# Replacements in a minibinder against ArdR

The target is the antirestriction protein ArdR from Gammaproteobacteria, or possibly one domain of it. The binding site combines strands rich in aromatic residues, a short helical stretch and loops carrying both kinds of charge.

Target sequence: MDHVGIAKVWRQRNQEHADSGVVLIWDGEAYGWKNVLRDPQHERPGAIAVDAEGNMFIAEGGNDYDGAKCWVVFQES

The binder is a helical minibinder of 80 residues that faces the site mainly with helices 2 and 4.

Starting sequence: NEEEEDENLSEEELYEEFSSLFNLFKIEARRMGIRSPRIIMILLAMFKMELRELGVRSIRRARRMMYRALDAYVAAAAAQ

Predicted complex (target, then binder):
């Protein structure tokens, strides 16, 4: 299941967040949600964020201990 | 400092950030080889208690404490 599908399933289980924010995914598992795409340093490099429109972002830079440095547009190949 | 980074988050935003971290804790515990759900939940409860006792409101500080706690458990288990 791709990241958009994973986020859709998560939002079905978490209806209060069905239409807003970004779903956070690590290693194919949704683990959280943010109200907006923000604070990359709270997430590990490689984490995926998916907004309600299906746009995807990846946390880049930094390290697992200190978190990532930025969110970058992500496209699955 | 790190705690100043998160001072602008509302209590609801901070709650969601910690909730996400706690879910990541369980994912990481499993990845690191901790297979008992009961042990994972005990470790998570201890982690939450430590955060409360130290008054941690920074997600970055909590993330580092998470990895230290999980690494310590795995190292202690390997030494037995």
């Amino acid at each position: 299941m791709d990241h958009v599908g994973i986020a859709k399933v998560w939002r079905q289980r978490n209806q209060e967040h069905a239409d807003s924010g970004v779903v956070l995914i690590w290693d194919g598992e949704a683990y959280g949600w943010k109200n907006v795409l923000r604070d990359p340093q709270h997430e590990r490099p490689g984490a995926i964020a998916v907004d309600a429109e299906g746009n995807m972002f990846i946390a880049e830079g930094g390290n697992d201990y200190d978190g990532a440095k930025c969110w970058v547009v992500f496209q699955e190949s | 400092n790190e705690e100043e980074e998160d001072e602008n988050l509302s209590e609801e935003e901070l709650y969601e950030e910690f909730s996400s971290l706690f879910n990541l804790f369980k994912i990481e515990a499993r990845r690191m080889g901790i297979r008992s759900p009961r042990i994972i939940m005990i470790l998570l409860a201890m982690f939450k208690m430590e955060l409360r006792e130290l008054g941690v409101r920074s997600i970055r500080r909590a993330r580092r404490m998470m990895y230290r706690a999980l690494d310590a458990y795995v190292a202690a288990a390997a030494a037995q």

All structures and binding outcomes here are computational estimates, and none has been measured. Each mutant is made from the baseline, meaning the best design so far, and compared with it. Replacements always refer to the binder and carry forward only when a mutant becomes the baseline.

## L9->E and R64->I

What happens with glutamate at loop position 9 and isoleucine at position 64 of helix 4?

Prediction: With L9->E and R64->I, predicted affinity decreases sharply. Originally, binder L9 grazes target R38, D39 and H42, while binder R64 rests on target Y65 and forms a salt bridge with D66. The mutant cannot be placed reliably on the target, so its contacts are unknown and neither replacement can be blamed alone.

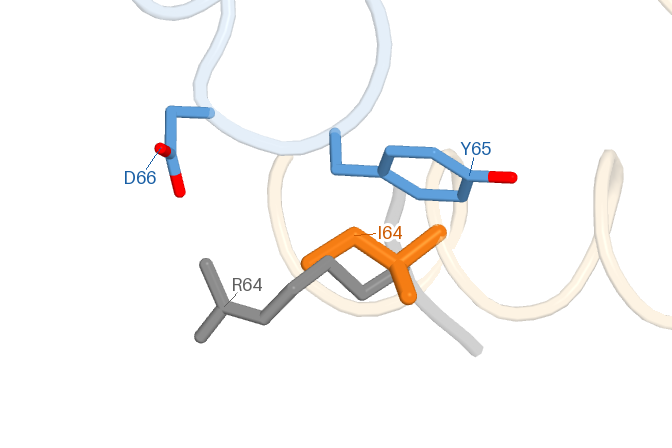
R64->I is shown near target Y65 and D66, with the old side chain gray, the new one orange and target residues blue. Only one of the repeated predictions is pictured each time, with dashes for its possible hydrogen bonds; some don't hold up in repeat predictions, and the text doesn't count them.

## I27->A

Does shrinking this helix 2 side chain matter?

Prediction: I27->A leaves predicted affinity about the same. Isoleucine lies against target E29 and Y31, whereas alanine hardly reaches E29. New contacts elsewhere, including a hydrogen bond from binder E5 to target Q41, may compensate.

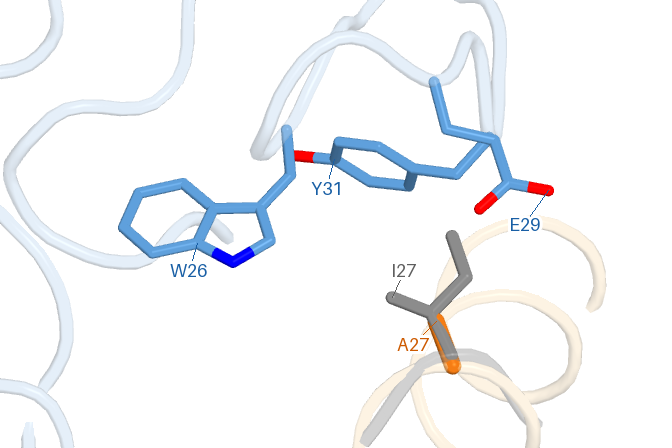
I27->A appears with target W26, E29 and Y31.

## S20->N and R30->K

How does helix 2 fare with asparagine at 20 and lysine at 30?

Prediction: The S20->N, R30->K mutant outperforms the start in silico and becomes the baseline. Asparagine keeps serine's hydrogen bond to the target W33 backbone, while its packing shifts from target Y31 to G32. Lysine loses arginine's salt bridge with target E29. Meanwhile, binder E16 gains a salt bridge with target R38 and a hydrogen bond to the N35 backbone. These gains may help, but neither replacement can be credited alone.

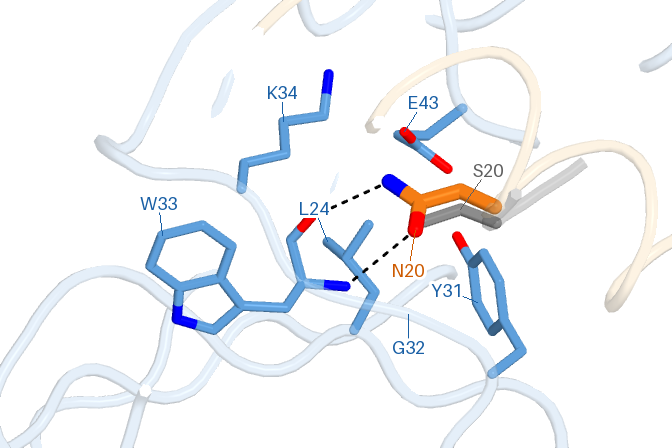
S20->N is drawn with target Y31, G32, W33 and their neighbors.

## L9->W and N23->Y

What do aromatic rings do at loop position 9 and helix 2 position 23?

Prediction: With L9->W and N23->Y, the design is far less likely to bind, by the model. In the baseline, binder L9 only skims the target, while N23 lies against target Y31 and hydrogen-bonds to its backbone. Either ring might crowd the interface, but no dependable bound structure emerges to show this.

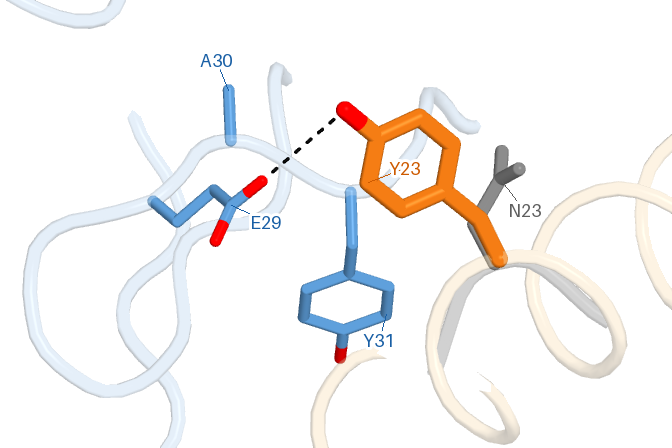
N23->Y is shown beside target E29, A30 and Y31.

## R64->L

Can leucine stand in for this helix 4 arginine?

Prediction: R64->L underperforms in silico. Leucine still touches target Y65 but cannot form the salt bridge with D66, and binder Y67 loses its packing against target D64 and Y65. A positive charge probably suits this acidic loop better than a purely hydrophobic side chain.

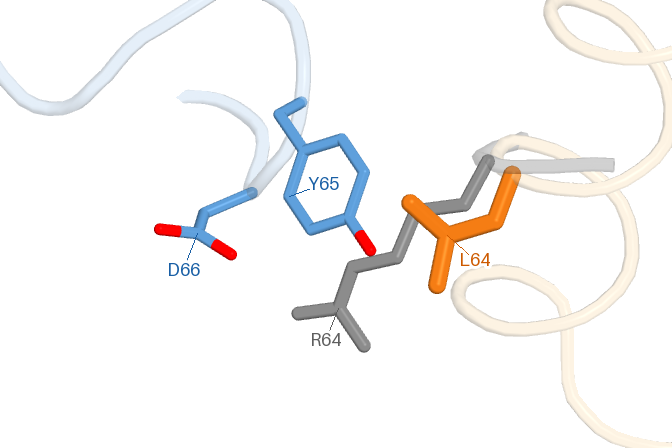
R64->L appears with target Y65 and D66.

## R60->K

Does the type of positive side chain matter at position 60 of helix 4?

Prediction: R60->K performs about level with the baseline in silico. Arginine only brushes target H42 here, and lysine only brushes target D66, so little seems to be gained or lost.

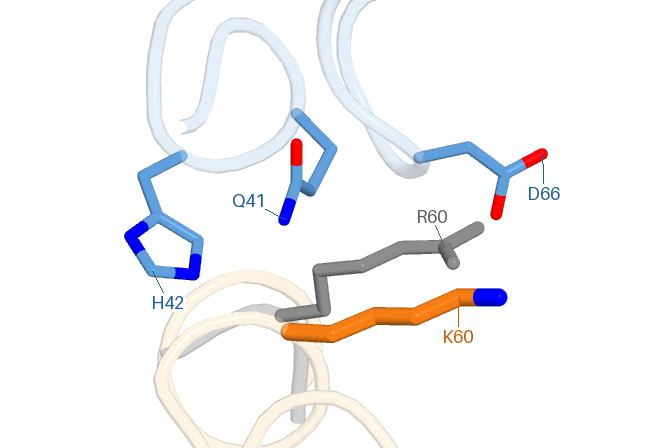
R60->K is drawn near target Q41, H42 and D66.

## N20->S

What if serine returns to position 20 while binder K30 stays?

Prediction: Predicted affinity holds roughly steady with N20->S. The hydrogen bond to the target W33 backbone persists, and packing moves from target G32 back to Y31. Binder E16 loses its new bonds to target N35 and R38, so those contacts do not readily explain the earlier gain.

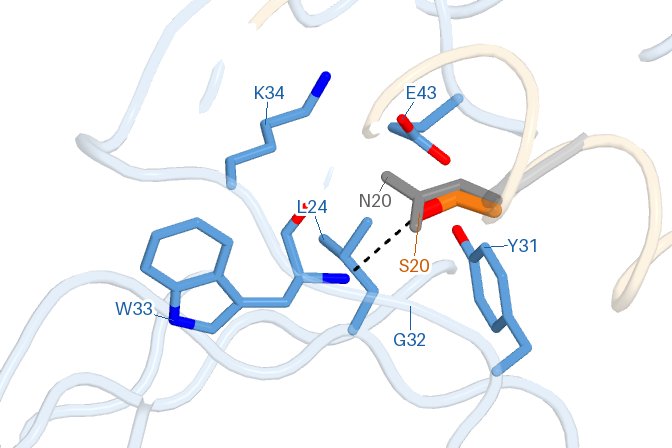
N20->S is shown with target Y31, G32, W33 and nearby residues.

## E13->H

How does histidine compare with glutamate early in helix 2?

Prediction: E13->H brings a large decrease in predicted affinity. Glutamate hydrogen-bonds to target N35 and lies against both N35 and R38, while histidine keeps only the R38 contact. Binder E16 also loses its bond to the target N35 backbone, and binder E17 its packing against target K34. The rigid ring may fit poorly and unsettle this polar patch.

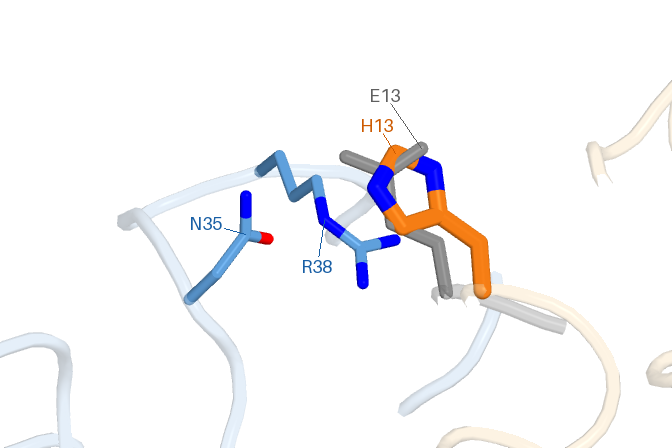
E13->H appears beside target N35 and R38.

## L24->F

What does phenylalanine do in the middle of helix 2?

Prediction: L24->F increases predicted affinity, and this mutant becomes the baseline. Leucine scarcely reaches target Y31, whereas phenylalanine nestles against target W26, Y31 and R44. The larger, flat ring probably fills space that leucine leaves open, and both aromatic rings and arginine make good packing partners for it.

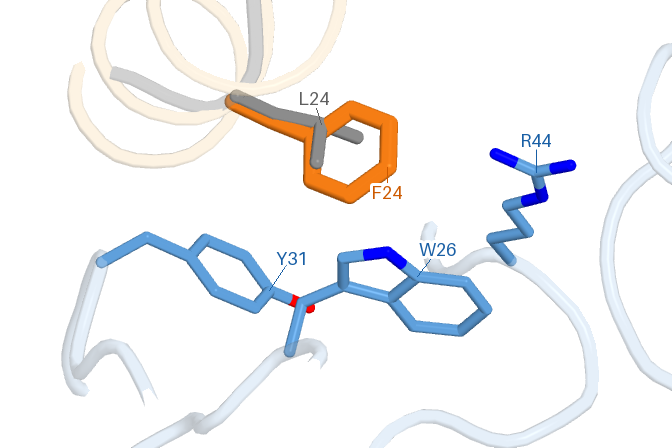
L24->F is drawn with target W26, Y31 and R44.

## E16->Q

What follows from removing the charge at position 16 of helix 2?

Prediction: The E16->Q mutant is about as likely to bind as the baseline, by the model. Glutamine preserves the packing against target W33 and the hydrogen bond to the N35 backbone. A hydrogen bond replaces the salt bridge with target R38, suggesting that a neutral polar group of similar shape is enough.

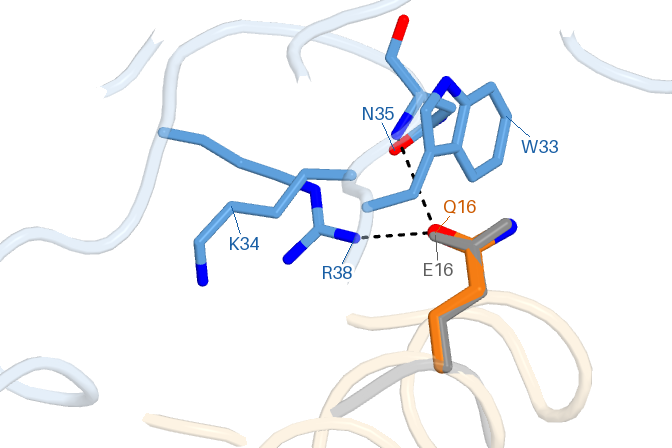
E16->Q is shown among target W33, K34, N35 and R38.

## K30->R

How does arginine compare with lysine at position 30 of helix 2?

Prediction: K30->R outperforms the baseline in silico and is carried forward. Lysine has no lasting contact with the target, while arginine restores the salt bridge with target E29, probably helped by its longer reach and broader charged group. Binder I27, E28 and R31 also gain contacts with target W26. The new baseline carries N20, F24 and the original R30.

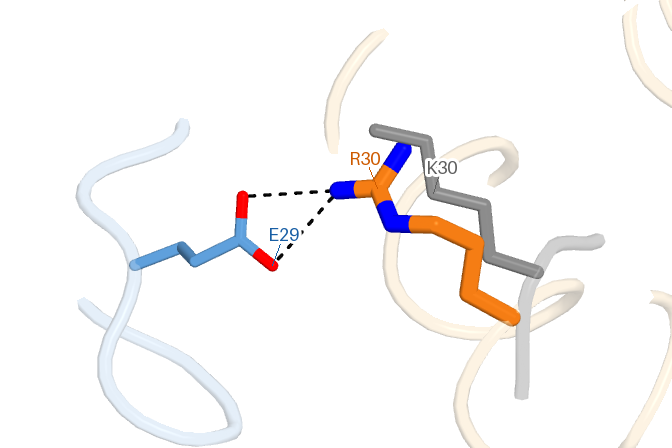
K30->R appears with target E29.

## N20->W and R68->W

What happens with a new tryptophan in each of helices 2 and 4?

Prediction: Together, N20->W and R68->W underperform by a wide margin in silico. Binder W20 spreads across target Y31 through K34 but lacks asparagine's hydrogen bond to the W33 backbone, and binder E16 loses contact with target W33. Binder R68 lightly touches target Y65, while W68 finds no stable partner. Bulk against the strand may be the problem, though the two effects are not separated.

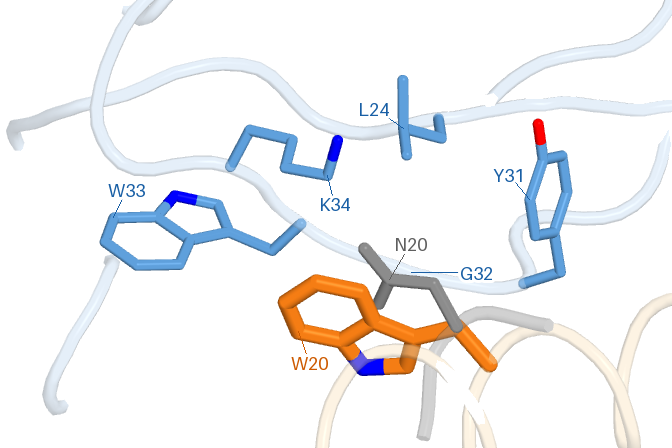
N20->W is drawn with target L24, Y31, G32, W33 and K34.

## D6->H and E13->N

What if helices 1 and 2 each give up an acidic residue?

Prediction: D6->H with E13->N leaves predicted affinity essentially unchanged. Position 6 loses its hydrogen bond to target H42, and position 13 loses its bond to target N35, now only skimming N35 and R38. Neither bond seems essential, so the earlier E13->H result may reflect histidine's shape more than glutamate's absence.

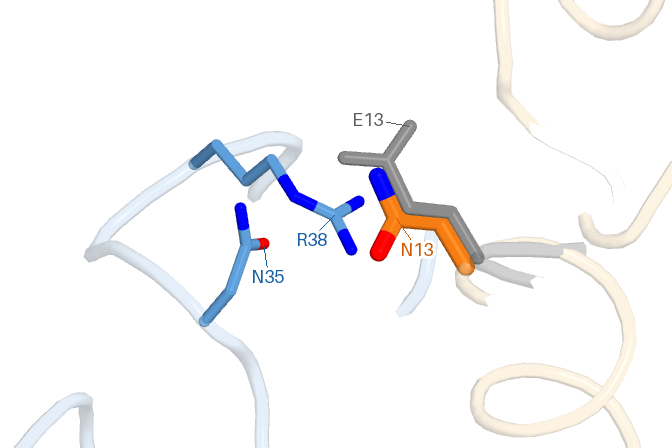
E13->N is shown near target N35 and R38.

## N20->S alongside F24 and R30

How does serine fare at position 20 now that the binder has F24 and R30?

Prediction: N20->S roughly matches the baseline in silico. Asparagine touches target L24, Y31 and G32, and serine keeps only Y31 of these. Both hydrogen-bond to the target W33 backbone, which may matter more than the extra packing.

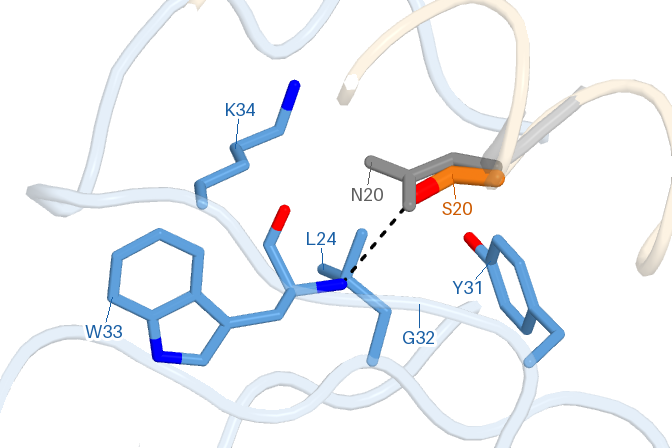
N20->S appears with target L24, Y31, G32, W33 and K34.

## D6->E and R60->S

What comes of lengthening side chain 6 and shortening side chain 60?

Prediction: With D6->E and R60->S, binding is about equally likely, by the model. Glutamate retains aspartate's hydrogen bond to target H42. Serine gives up arginine's packing against target Q41 and its bond to the D66 backbone, leaving only glancing contacts. Those arginine interactions appear dispensable in this pairing.

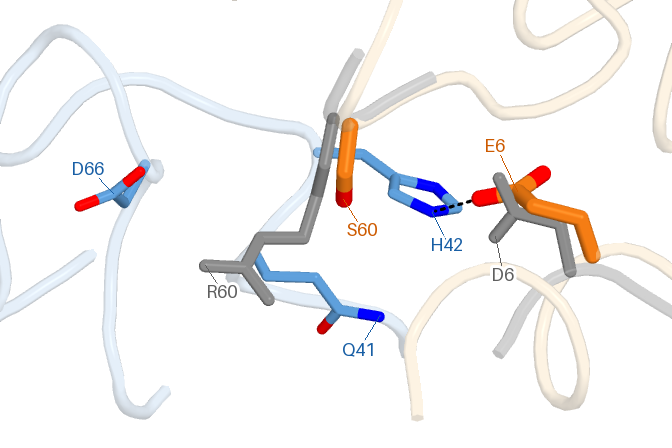
R60->S and D6->E are drawn with target Q41, H42 and D66.

## D6->E and F24->L

What if glutamate at 6 is paired with leucine at 24?

Prediction: Predicted affinity decreases steeply with D6->E and F24->L. Leucine just grazes target Y31, where phenylalanine meets W26, Y31 and R44, and binder I27, E28 and R31 all lose contact with target W26. Position 6 also loses its bond to target H42. The missing ring is the likelier cause, since L24->F helps when tested alone.

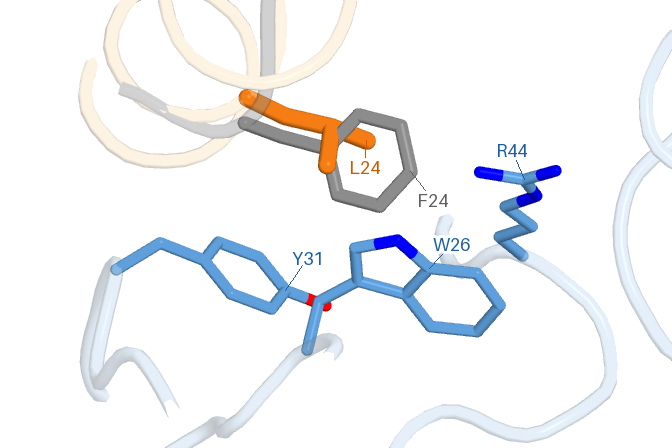
F24->L is shown beside target W26, Y31 and R44.

## R60->V

How does a small hydrophobic residue do at position 60?

Prediction: R60->V makes little difference to predicted affinity. Valine keeps the contact with target Q41 and rests against D66 without arginine's hydrogen bond to its backbone. Along with the lysine and serine mutants, this points to a permissive position.

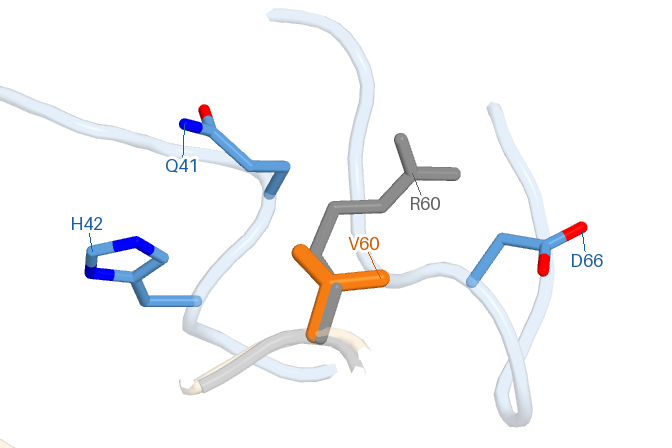
R60->V appears near target Q41, H42 and D66.

## L9->Y and P37->K

What happens with tyrosine at loop position 9 and lysine at position 37 of helix 3?

Prediction: The model finds the L9->Y, P37->K mutant less likely to bind. Where leucine makes only slight contact, tyrosine lies against target D39 and H42 and hydrogen-bonds to D39. However, binder D6, R60 and R63 lose contacts. Position 37 has no consistent target contact in either form, though removing proline could alter the binder's shape. The contacts do not settle which replacement is responsible.

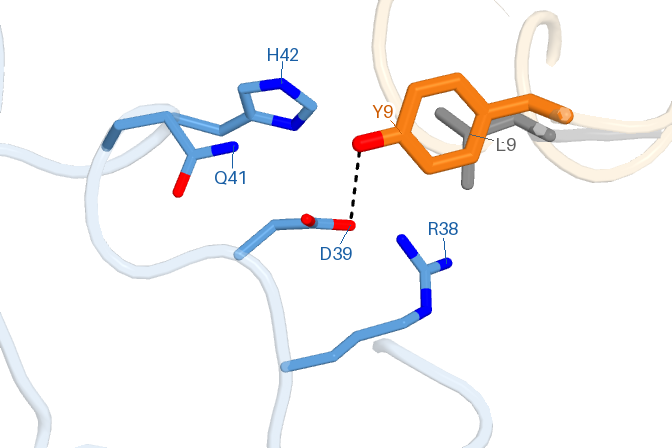
L9->Y is drawn with target R38, D39, Q41 and H42.

## The design with S20->N and L24->F

The best design overall is the baseline established by K30->R, which differs from the start only by S20->N and L24->F. It far outperforms the start in silico, and its interface is predicted with confidence.

Final sequence: NEEEEDENLSEEELYEEFSNLFNFFKIEARRMGIRSPRIIMILLAMFKMELRELGVRSIRRARRMMYRALDAYVAAAAAQ

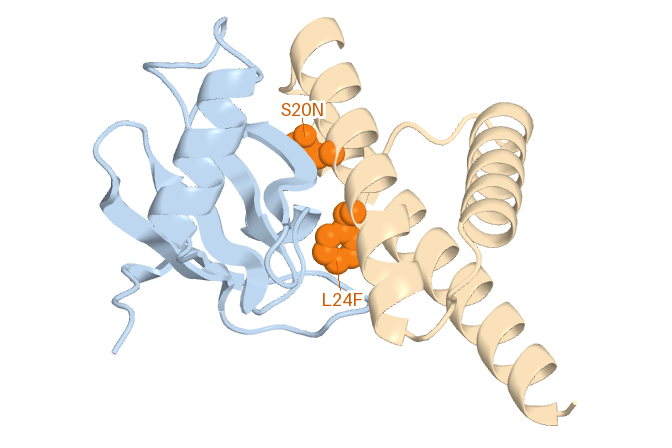
The whole final complex is shown with the target pale blue, the binder pale orange and the side chains from S20->N and L24->F as orange spheres.

## What does ArdR want from a binder?

The predictions favor a helix 2 that combines aromatic packing with polar contacts along the target's strands. The clearest preferences are phenylalanine at binder position 24, against target W26, Y31 and R44, and arginine at binder position 30, opposite target E29. Binder position 20 suits a small polar residue, asparagine or serine, that can bond to the target W33 backbone. On helix 4, arginine is favored at position 64, where it meets target Y65 and D66.

Binder E17, N23, R63 and Y67 also carry modelled contacts, though none is varied alone. Binder position 60 is tolerant, 16 accepts glutamine, and 27 accepts alanine in the starting design.

The predictions argue against histidine at binder position 13, leucine at 24 and a hydrophobic residue at 64. Tryptophan at 20, tyrosine at 23 and replacements of binder L9, P37 or R68 also call for caution, although each appears only in double mutants.